Client: The target is a bacterial hemerythrin: MNITQALVDHHGVLRQLFEQSKTNIAVADDFIRHLTVHHTMEEKYFYDILEGEAQAHKKALEAVNEHHIIEMIIKDLQRFPRDHENFAIKVESLGEYTTHHLDEEETVIFPMAEQLLPPENQATLGTLFAQAKTMLLGITLPPVPGKAGSKAGKALIGAKKKEAPVKPAAVETRTLPPDLGIGSLRK

The starting minibinder is: QTYLEVIEKEFDPFFKYVKIKYKDEEEIQKAMQNFIDAVNEFLKTEPSIEEFKIFLEELTSQYQ

A model of the two together, with the target as the first chain:
Amino acid sequence: MNITQALVDHHGVLRQLFEQSKTNIAVADDFIRHLTVHHTMEEKYFYDILEGEAQAHKKALEAVNEHHIIEMIIKDLQRFPRDHENFAIKVESLGEYTTHHLDEEETVIFPMAEQLLPPENQATLGTLFAQAKTMLLGITLPPVPGKAGSKAGKALIGAKKKEAPVKPAAVETRTLPPDLGIGSLRK
Amino acid sequence: QTYLEVIEKEFDPFFKYVKIKYKDEEEIQKAMQNFIDAVNEFLKTEPSIEEFKIFLEELTSQYQ
């Protein structure tokens, strides 16, 4: 499954979650979670790459700007009282804006990317997106960070301070691999 | 800073590691599930962002 197919498949999930939220507002949390994961991984495995293509450069930047707008709407929602009548209306506004953004991607940006990117790169990016999405959706993120001093965290911090054992010496001389997760596309 | 912002940085090193180590998709899926399970178990303690970063550094040090 290539990157544009993987993105379109997840768009189907986003549209379904938005539609379900209209009759069950509790679904809004799943809609927002999937949308956040979608845009975060789309930027990493699609738009960061597409931005490097001269013909798509402006379109990639515009799409990421729209992601930032959606993120601002999400932050507004997450701070807004859930028992207020306007909460559901704000969710509908988010969903309508998102739908327009997804439609533009599918009709304009994804066909452009399919012409510009080598098919092998599209296949590799699709695998990376799908795997990263699966991992993030499988992780239950607490809504706010905890306070310093958790029992497990104290144990980890204390051990690292005590005997800086080091990571194996070879590890210390190595930064992250020089190719990105998508760098395999060139090698 | 959020947990999502912290953990997303680990995906490129992780996928590069598992593709070198494993050729079988089933093995890759098991490695992904093990990562998910380890992270979920730690997040149950509701760590601070700094504690989460240290945990991830330790967890991913195995992927060298």
């Amino acid at each position: 499954m290539n990157i544009t197919q993987a993105l379109v498949d997840h768009h189907g999930v986003l549209r379904q979650l938005f539609e379900q939220s209209k009759t069950n507002i509790a679904v809004a949390d799943d809609f927002i979670r999937h949308l956040t994961v979608h845009h975060t991984m789309e930027e990493k495995y699609f738009y960061d790459i597409l931005e490097g293509e001269a013909q798509a450069h402006k379109k990639a930047l515009e799409a990421v700007n729209e992601h930032h707008i959606i993120e601002m709407i999400i932050k507004d929602l997450q701070r807004f009282p859930r028992d207020h009548e306007n909460f559901a209306i704000k969710v509908e506004s988010l969903g309508e804006y998102t739908t327009h953004h997804l439609d533009e991607e599918e009709t304009v940006i994804f066909p452009m990317a399919e012409q510009l990117l080598p098919p092998e790169n599209q296949a590799t990016l699709g695998t990376l997106f799908a795997q990263a999405k699966t991992m993030l959706l499988g992780i239950t993120l607490p809504p706010v960070p905890g306070k310093a001093g958790s029992k497990a965290g104290k144990a980890l911090i204390g051990a690292k301070k005590k005997e800086a054992p080091v990571k194996p010496a070879a590890v210390e001389t190595r930064t992250l691999p020089p190719d990105l997760g998508i760098g395999s596309l060139r090698k | 800073q959020t947990y999502l912002e912290v953990i997303e940085k680990e995906f490129d090193p992780f996928f590069k590691y598992v593709k070198i180590k494993y050729k079988d998709e089933e093995e890759i899926q098991k490695a992904m599930q093990n990562f998910i399970d380890a992270v979920n178990e730690f997040l149950k303690t509701e760590p601070s962002i700094e504690e989460f970063k240290i945990f991830l550094e330790e967890l991913t040090s195995q992927y060298q």

Consultant: All structures and binding changes here come from a computational model judging predicted interfaces, not from measurement.

Client: In the first trial, do leucine in place of the binder's Glu8 and alanine in place of Phe42 weaken binding?

Consultant: Yes, predicted binding is far weaker, with no reliable pose. Glu8, in helix 1, grazed target Thr40, Met41 and Lys44, while Phe42, in helix 2, lay against target Ala152 and Leu156. Losing that large ring may matter, but neither swap is isolated. The starting design remains the parent.

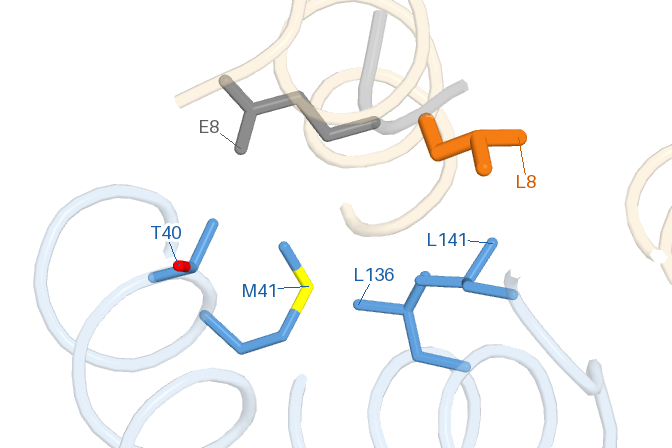
Leucine in place of Glu8, overlaid on the parent's pose near target Thr40, Met41 and Leu136, with old side chain gray, new orange and target blue. The close-ups each come from a single predicted structure, whose polar contacts are dashed; the text counts only contacts that most of the models share.

Client: How is binding affected by alanine in place of Lys16 and serine in place of Lys23?

Consultant: Positively, the model predicts, so this becomes the parent. Lys16, in helix 1, touched target Pro177; the alanine makes no lasting contact, nor does loop position 23 in either form. The binder repositions, but the contacts don't explain the gain.

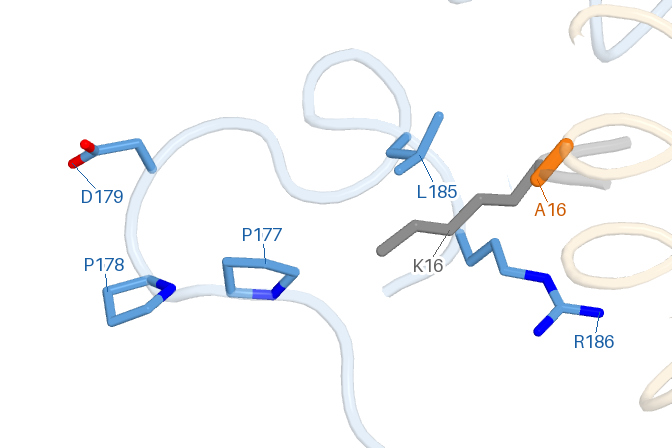
Alanine in place of Lys16, near target Pro177, Pro178 and Asp179.

Client: True or false: with asparagine in place of Phe15, leucine in place of Ile20, glycine in place of Ile36 and isoleucine in place of Phe55, it binds less tightly than the parent.

Consultant: False; predicted binding is roughly equal, and the parent stays. In a shifted pose, position 15 trades packing around target Leu128 and Met135 for a hydrogen bond to target Tyr45. Glycine surrenders most of Ile36's contact, while Ile55 reaches target Ile157 and Lys160, and Leu20 brushes target Leu176. Gains may offset losses.

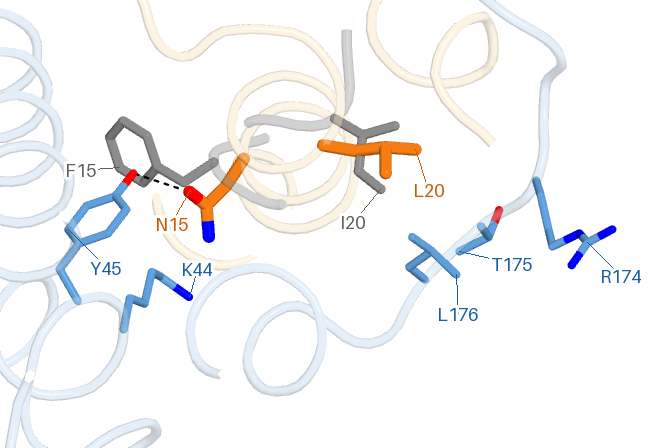
Asparagine in place of Phe15 and leucine in place of Ile20, with target Tyr45, Arg174 and Leu176.

Client: Take glutamine in place of Glu10, glycine in place of Pro13, tyrosine in place of Ile36 and alanine in place of Ile54. Stronger or weaker?

Consultant: Much weaker in the prediction, with no trustworthy pose. Of these, only Ile36, in helix 2, was well engaged, against target Met135, Gly138 and Ile139. Tyrosine might crowd that spot, though the other swaps could be responsible.

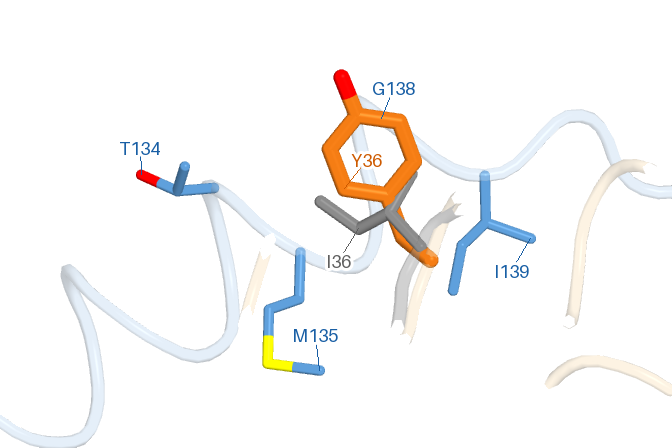
Tyrosine in place of Ile36, overlaid on the parent's pose by target Met135, Gly138 and Ile139.

Client: True or false: tyrosine in place of Asn34 makes a weaker binder.

Consultant: True, predicted binding falls sharply. This helix 2 position had no stable contact. Tyrosine finds target Pro165, but the binder moves and its Leu43 leaves target Leu141, apparently a poor exchange.

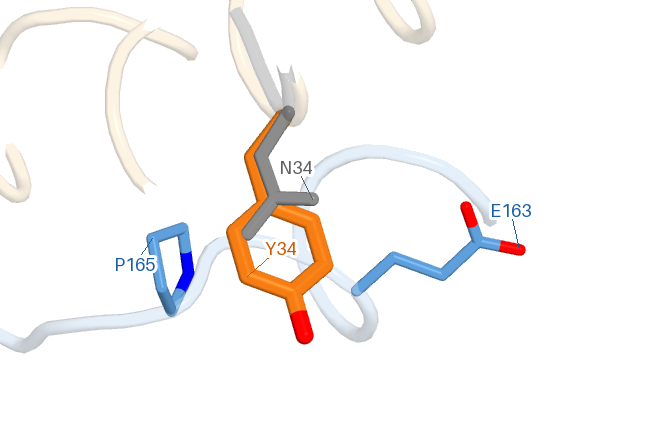
Tyrosine in place of Asn34, near target Glu163 and Pro165.

Client: Would tyrosine in place of Lys19 and arginine in place of Lys21 bind less well than the parent?

Consultant: Yes, far less well, by prediction. Neither helix 1 lysine held the target. Tyr19 now meets target Arg174 and Arg21 meets target Pro168, but binder Leu43 again loses target Leu141. The new contacts may draw the binder from a better position.

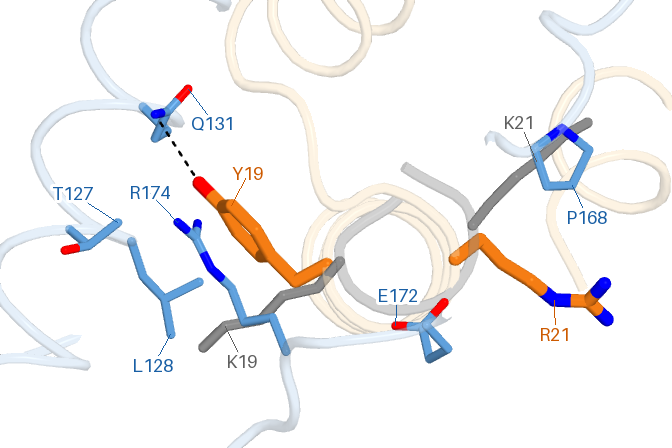
Tyrosine in place of Lys19 and arginine in place of Lys21, with target Pro168 and Arg174.

Client: Does phenylalanine in place of Leu4 weaken binding?

Consultant: Yes, greatly, the model says. Leu4, early in helix 1, nestled against target Thr40, Leu136 and Leu141. The ring keeps Thr40 but exchanges the leucines for target Thr36 and Val37. Binder Phe11 comes off target Met41 and Phe15 off target Met135, suggesting that the bulk displaces this helix.

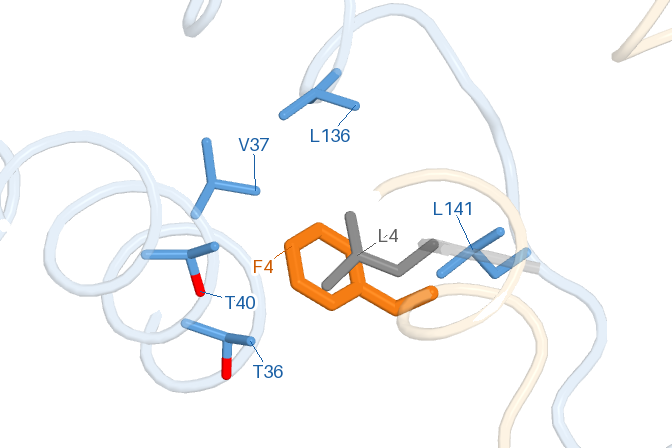
Phenylalanine in place of Leu4, among target Thr36, Val37, Thr40, Leu136 and Leu141.

Client: How is binding affected by phenylalanine in place of Leu4, valine in place of Ile36, leucine in place of Phe52 and phenylalanine in place of Leu59?

Consultant: Positively in the prediction, and all four carry forward. Phe4 now reaches target Thr36 and Val37 while keeping target Leu136. Val36 retains target Met135 and Gly138, and positions 52 and 59, in helix 3, stay out of contact. The companion swaps may help accommodate the ring, but none can be credited alone.

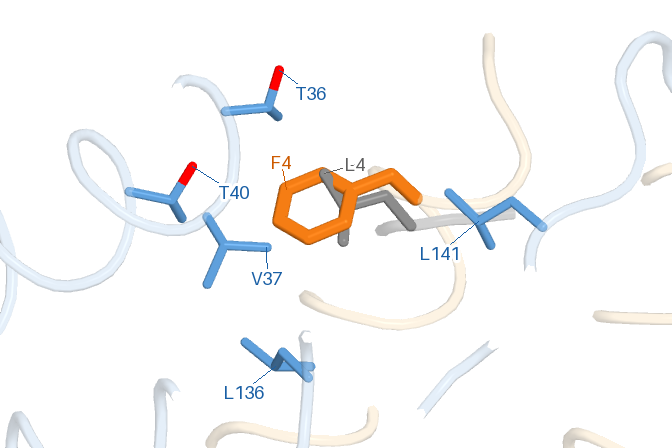
Phenylalanine in place of Leu4, with target Thr36, Val37, Thr40 and Leu136.

Client: True or false: with serine in place of Ile20 and alanine in place of Tyr22, it binds less tightly.

Consultant: True, modelled binding is weaker. Ile20, late in helix 1, rested against target Asp179, a contact the small, polar serine loses. Tyr22, in the following loop, had no lasting contact, though it might support the fold.

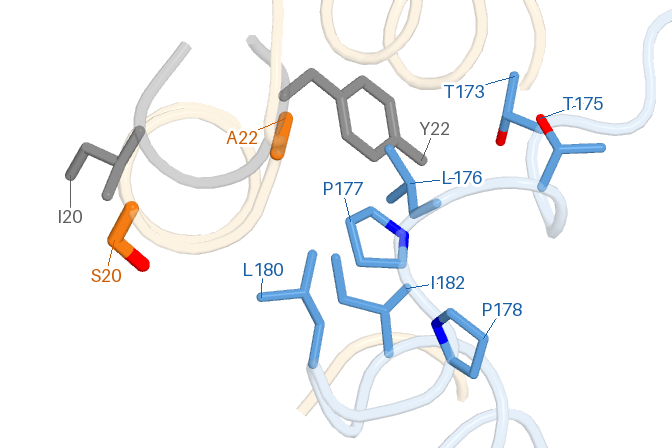
Serine in place of Ile20 and alanine in place of Tyr22, near target Pro177, Pro178 and Leu180.

Client: Is leucine in place of Phe11 a stronger binder or a weaker one?

Consultant: A stronger one, as predicted, and the new parent. Both side chains sit against target Ala132, Met135 and Leu136. The smaller leucine seems to let helix 1 settle differently: binder Glu8 gains target Leu136 and a salt bridge to target Lys44, while binder Glu10 pairs with target Arg174. Binder Glu5 loses its bridge to target Lys75.

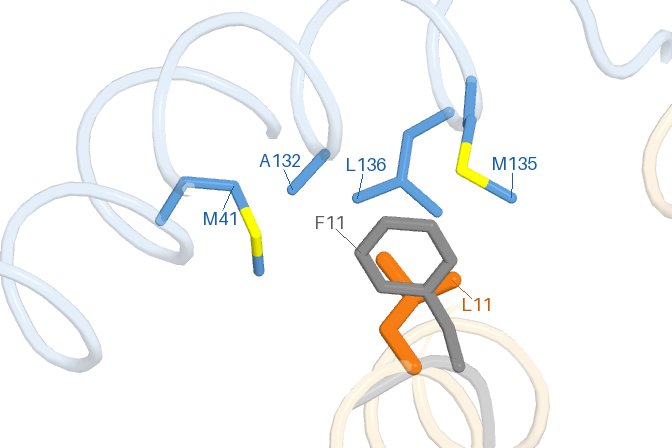
Leucine in place of Phe11, by target Ala132, Met135 and Leu136.

Client: True or false: lysine in place of Ile28 and lysine in place of Glu57 weaken binding.

Consultant: True, computed binding drops. Ile28, in helix 2, skimmed target Gln131, and Glu57, in helix 3, formed a salt bridge with target Arg174. Neither lysine keeps contact. Like charges may repel at Arg174, but either swap could contribute.

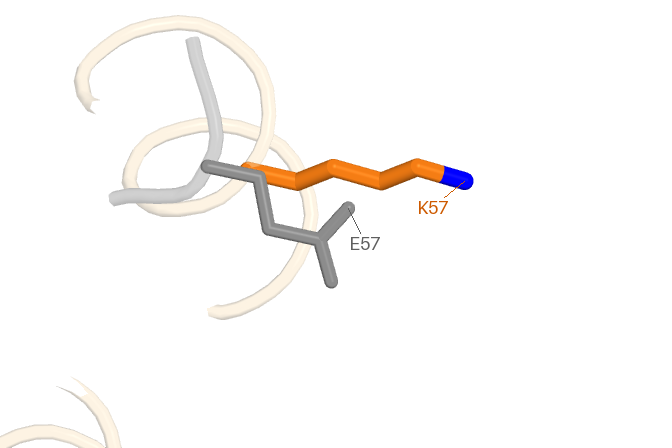
Lysine in place of Glu57, with no target residue close enough to draw.

Client: Would arginine in place of Glu8 and phenylalanine in place of Glu50 bind less well?

Consultant: No, about as well in the model, so the parent stays. Arg8 loses the bridge to target Lys44 but still lies along target Thr40, Met41 and Leu136, suggesting that bridge is dispensable. Position 50, in helix 3, remains unengaged.

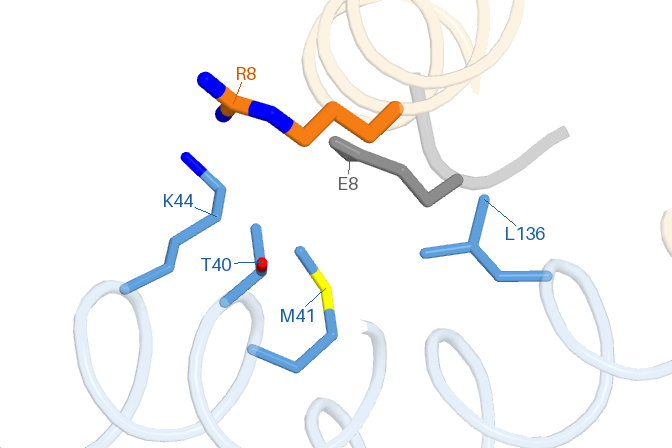
Arginine in place of Glu8, beside target Thr40, Met41, Lys44 and Leu136.

Client: Does aspartate in place of Ile20 weaken binding?

Consultant: Yes, it is predicted weaker. In this parent Ile20 touches target Leu180. Aspartate loses that contact, and the shifted binder's Glu10 and Pro13 leave target Arg174. Together with the serine and leucine variants, this suggests position 20 prefers a hydrophobic side chain.

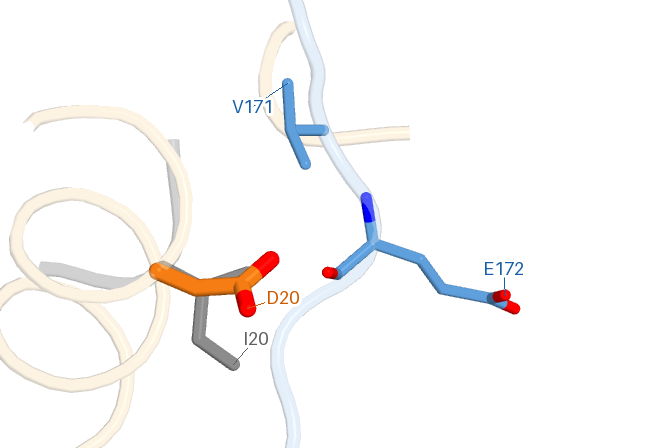
Aspartate in place of Ile20, near target Val171 and Glu172.

Client: How is binding affected by leucine in place of Glu8, isoleucine in place of Leu11, histidine in place of Glu25 and leucine in place of Gln64?

Consultant: Very negatively, by prediction. Leu8 loses target Lys44 and Leu136, and Ile11 only skims its patch, perhaps because it branches nearer the backbone. His25 drops a faint contact with target Gln131, and the terminal Leu64 cannot keep the hydrogen bond to target Thr175. The blame can't be apportioned.

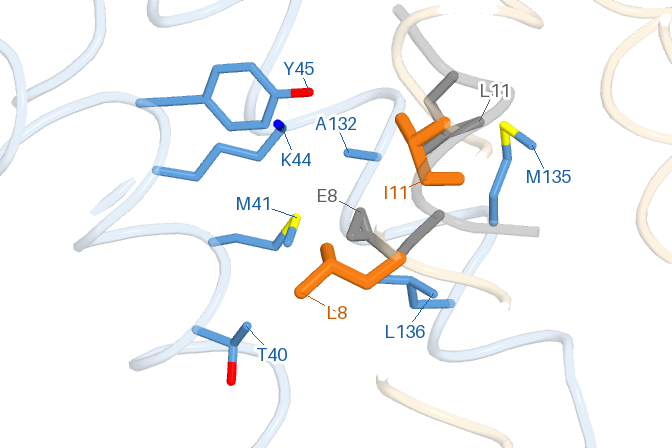
Leucine in place of Glu8 and isoleucine in place of Leu11, with target Thr40, Met41, Met135 and Leu136.

Client: True or false: with valine in place of Glu8 and glutamine in place of Glu57, it binds less tightly.

Consultant: False; modelled binding is about equal, and the parent stays. Both salt bridges go, yet Val8 still meets target Thr40, Met41 and Leu136, and Gln57 lies against target Val171 and Arg174. Packing seems to count more than charge pairing here.

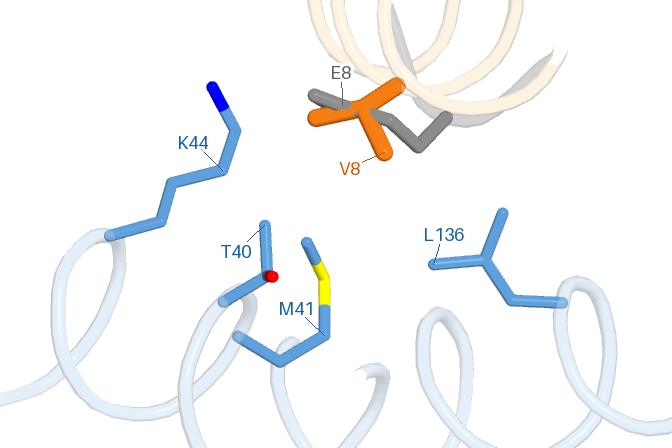
Valine in place of Glu8, by target Thr40, Met41, Lys44 and Leu136.

Client: Is histidine in place of Ile28 stronger or weaker?

Consultant: Weaker, the model predicts. Losing a light touch on target Gln131 hardly explains it, but the binder also moves, and its Glu10 and Pro13 leave target Arg174. Since the lysine variant also suffered, isoleucine may help hold the binder's shape.

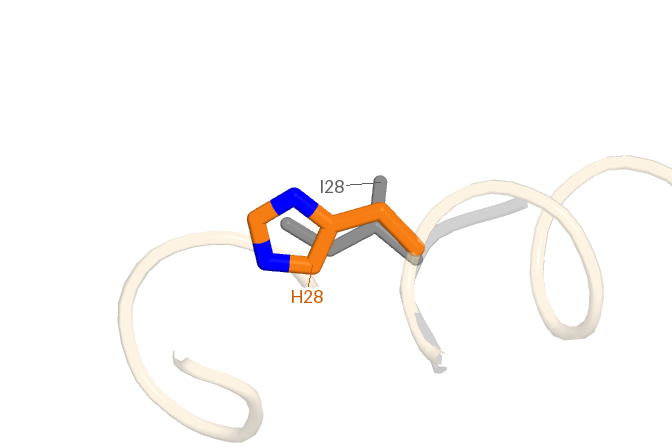
Histidine in place of Ile28, with no target residue close enough to draw.

Client: True or false: valine in place of Phe4 makes a weaker binder.

Consultant: True, predicted binding is far weaker. The ring spanned target Thr36, Val37, Thr40, Leu136 and Leu141; valine reaches only Thr40 and Leu141, and the pose changes. It is probably too small for this site.

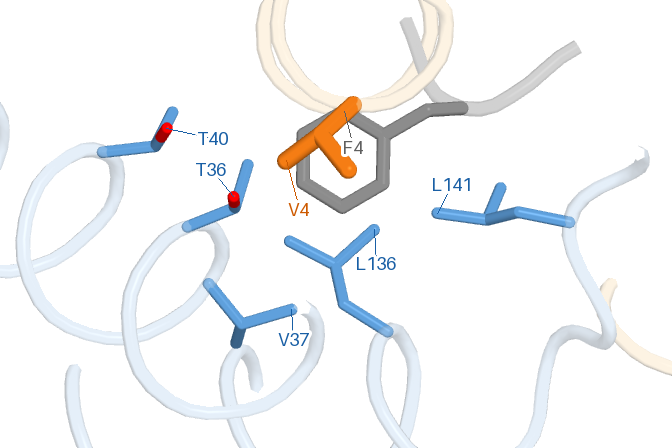
Valine in place of Phe4, among target Thr36, Val37, Thr40, Leu136 and Leu141.

Client: Would lysine in place of Glu10, phenylalanine in place of Tyr17, alanine in place of Leu43 and glutamate in place of Ile54 bind less well?

Consultant: Yes, less well in the prediction. Lys10 loses the bridge to target Arg174. Phe17 keeps target Pro177 but lacks the hydroxyl that bonded to the backbone of target Thr175. Ala43 still touches target Pro142, and Glu54's new bridge to target Lys154 apparently doesn't compensate.

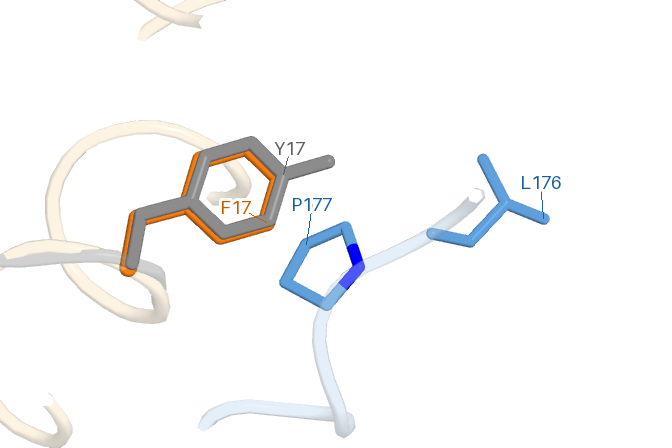
Phenylalanine in place of Tyr17, by target Leu176 and Pro177.

Client: Which design is best overall?

Consultant: The one from the tenth trial, with a confident modelled interface and far stronger predicted binding than the start. It carries Phe4, Leu11, Ala16, Ser23, Val36, Leu52 and Phe59: QTYFEVIEKELDPFFAYVKIKYSDEEEIQKAMQNFVDAVNEFLKTEPSIEELKIFLEEFTSQYQ

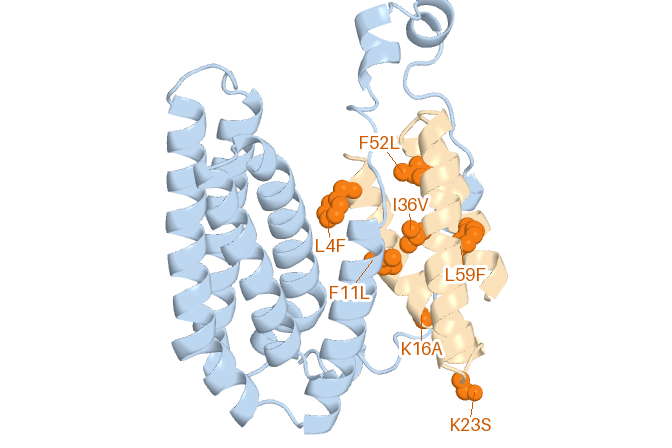
The final complex, target pale blue and binder pale orange, with changed side chains as orange spheres.

Client: What does this target want from a binder?

Consultant: The predictions favor hydrophobic packing around target Met135, Leu136 and Ile139, supplied by binder Ile7, Leu11, Phe14 and Phe15 in helix 1 and Met32, Phe35, Val36 and Val39 in helix 2. Leucine suits position 11 better than phenylalanine. Position 4 needs a large hydrophobic side chain, though phenylalanine worked only alongside other swaps.

At the edges, they favor isoleucine at 20 and 28, and retaining the polar contacts of binder Glu10, Tyr17 and Gln64 with target Arg174 and Thr175, although those were never changed singly. Positions 8 and 57 can give up their salt bridges, but both variants with leucine at 8 fared badly. Avoid valine at 4, polar side chains at 20 and 28, and bulky additions such as tyrosine at 34 that gain a peripheral contact while shifting the binder.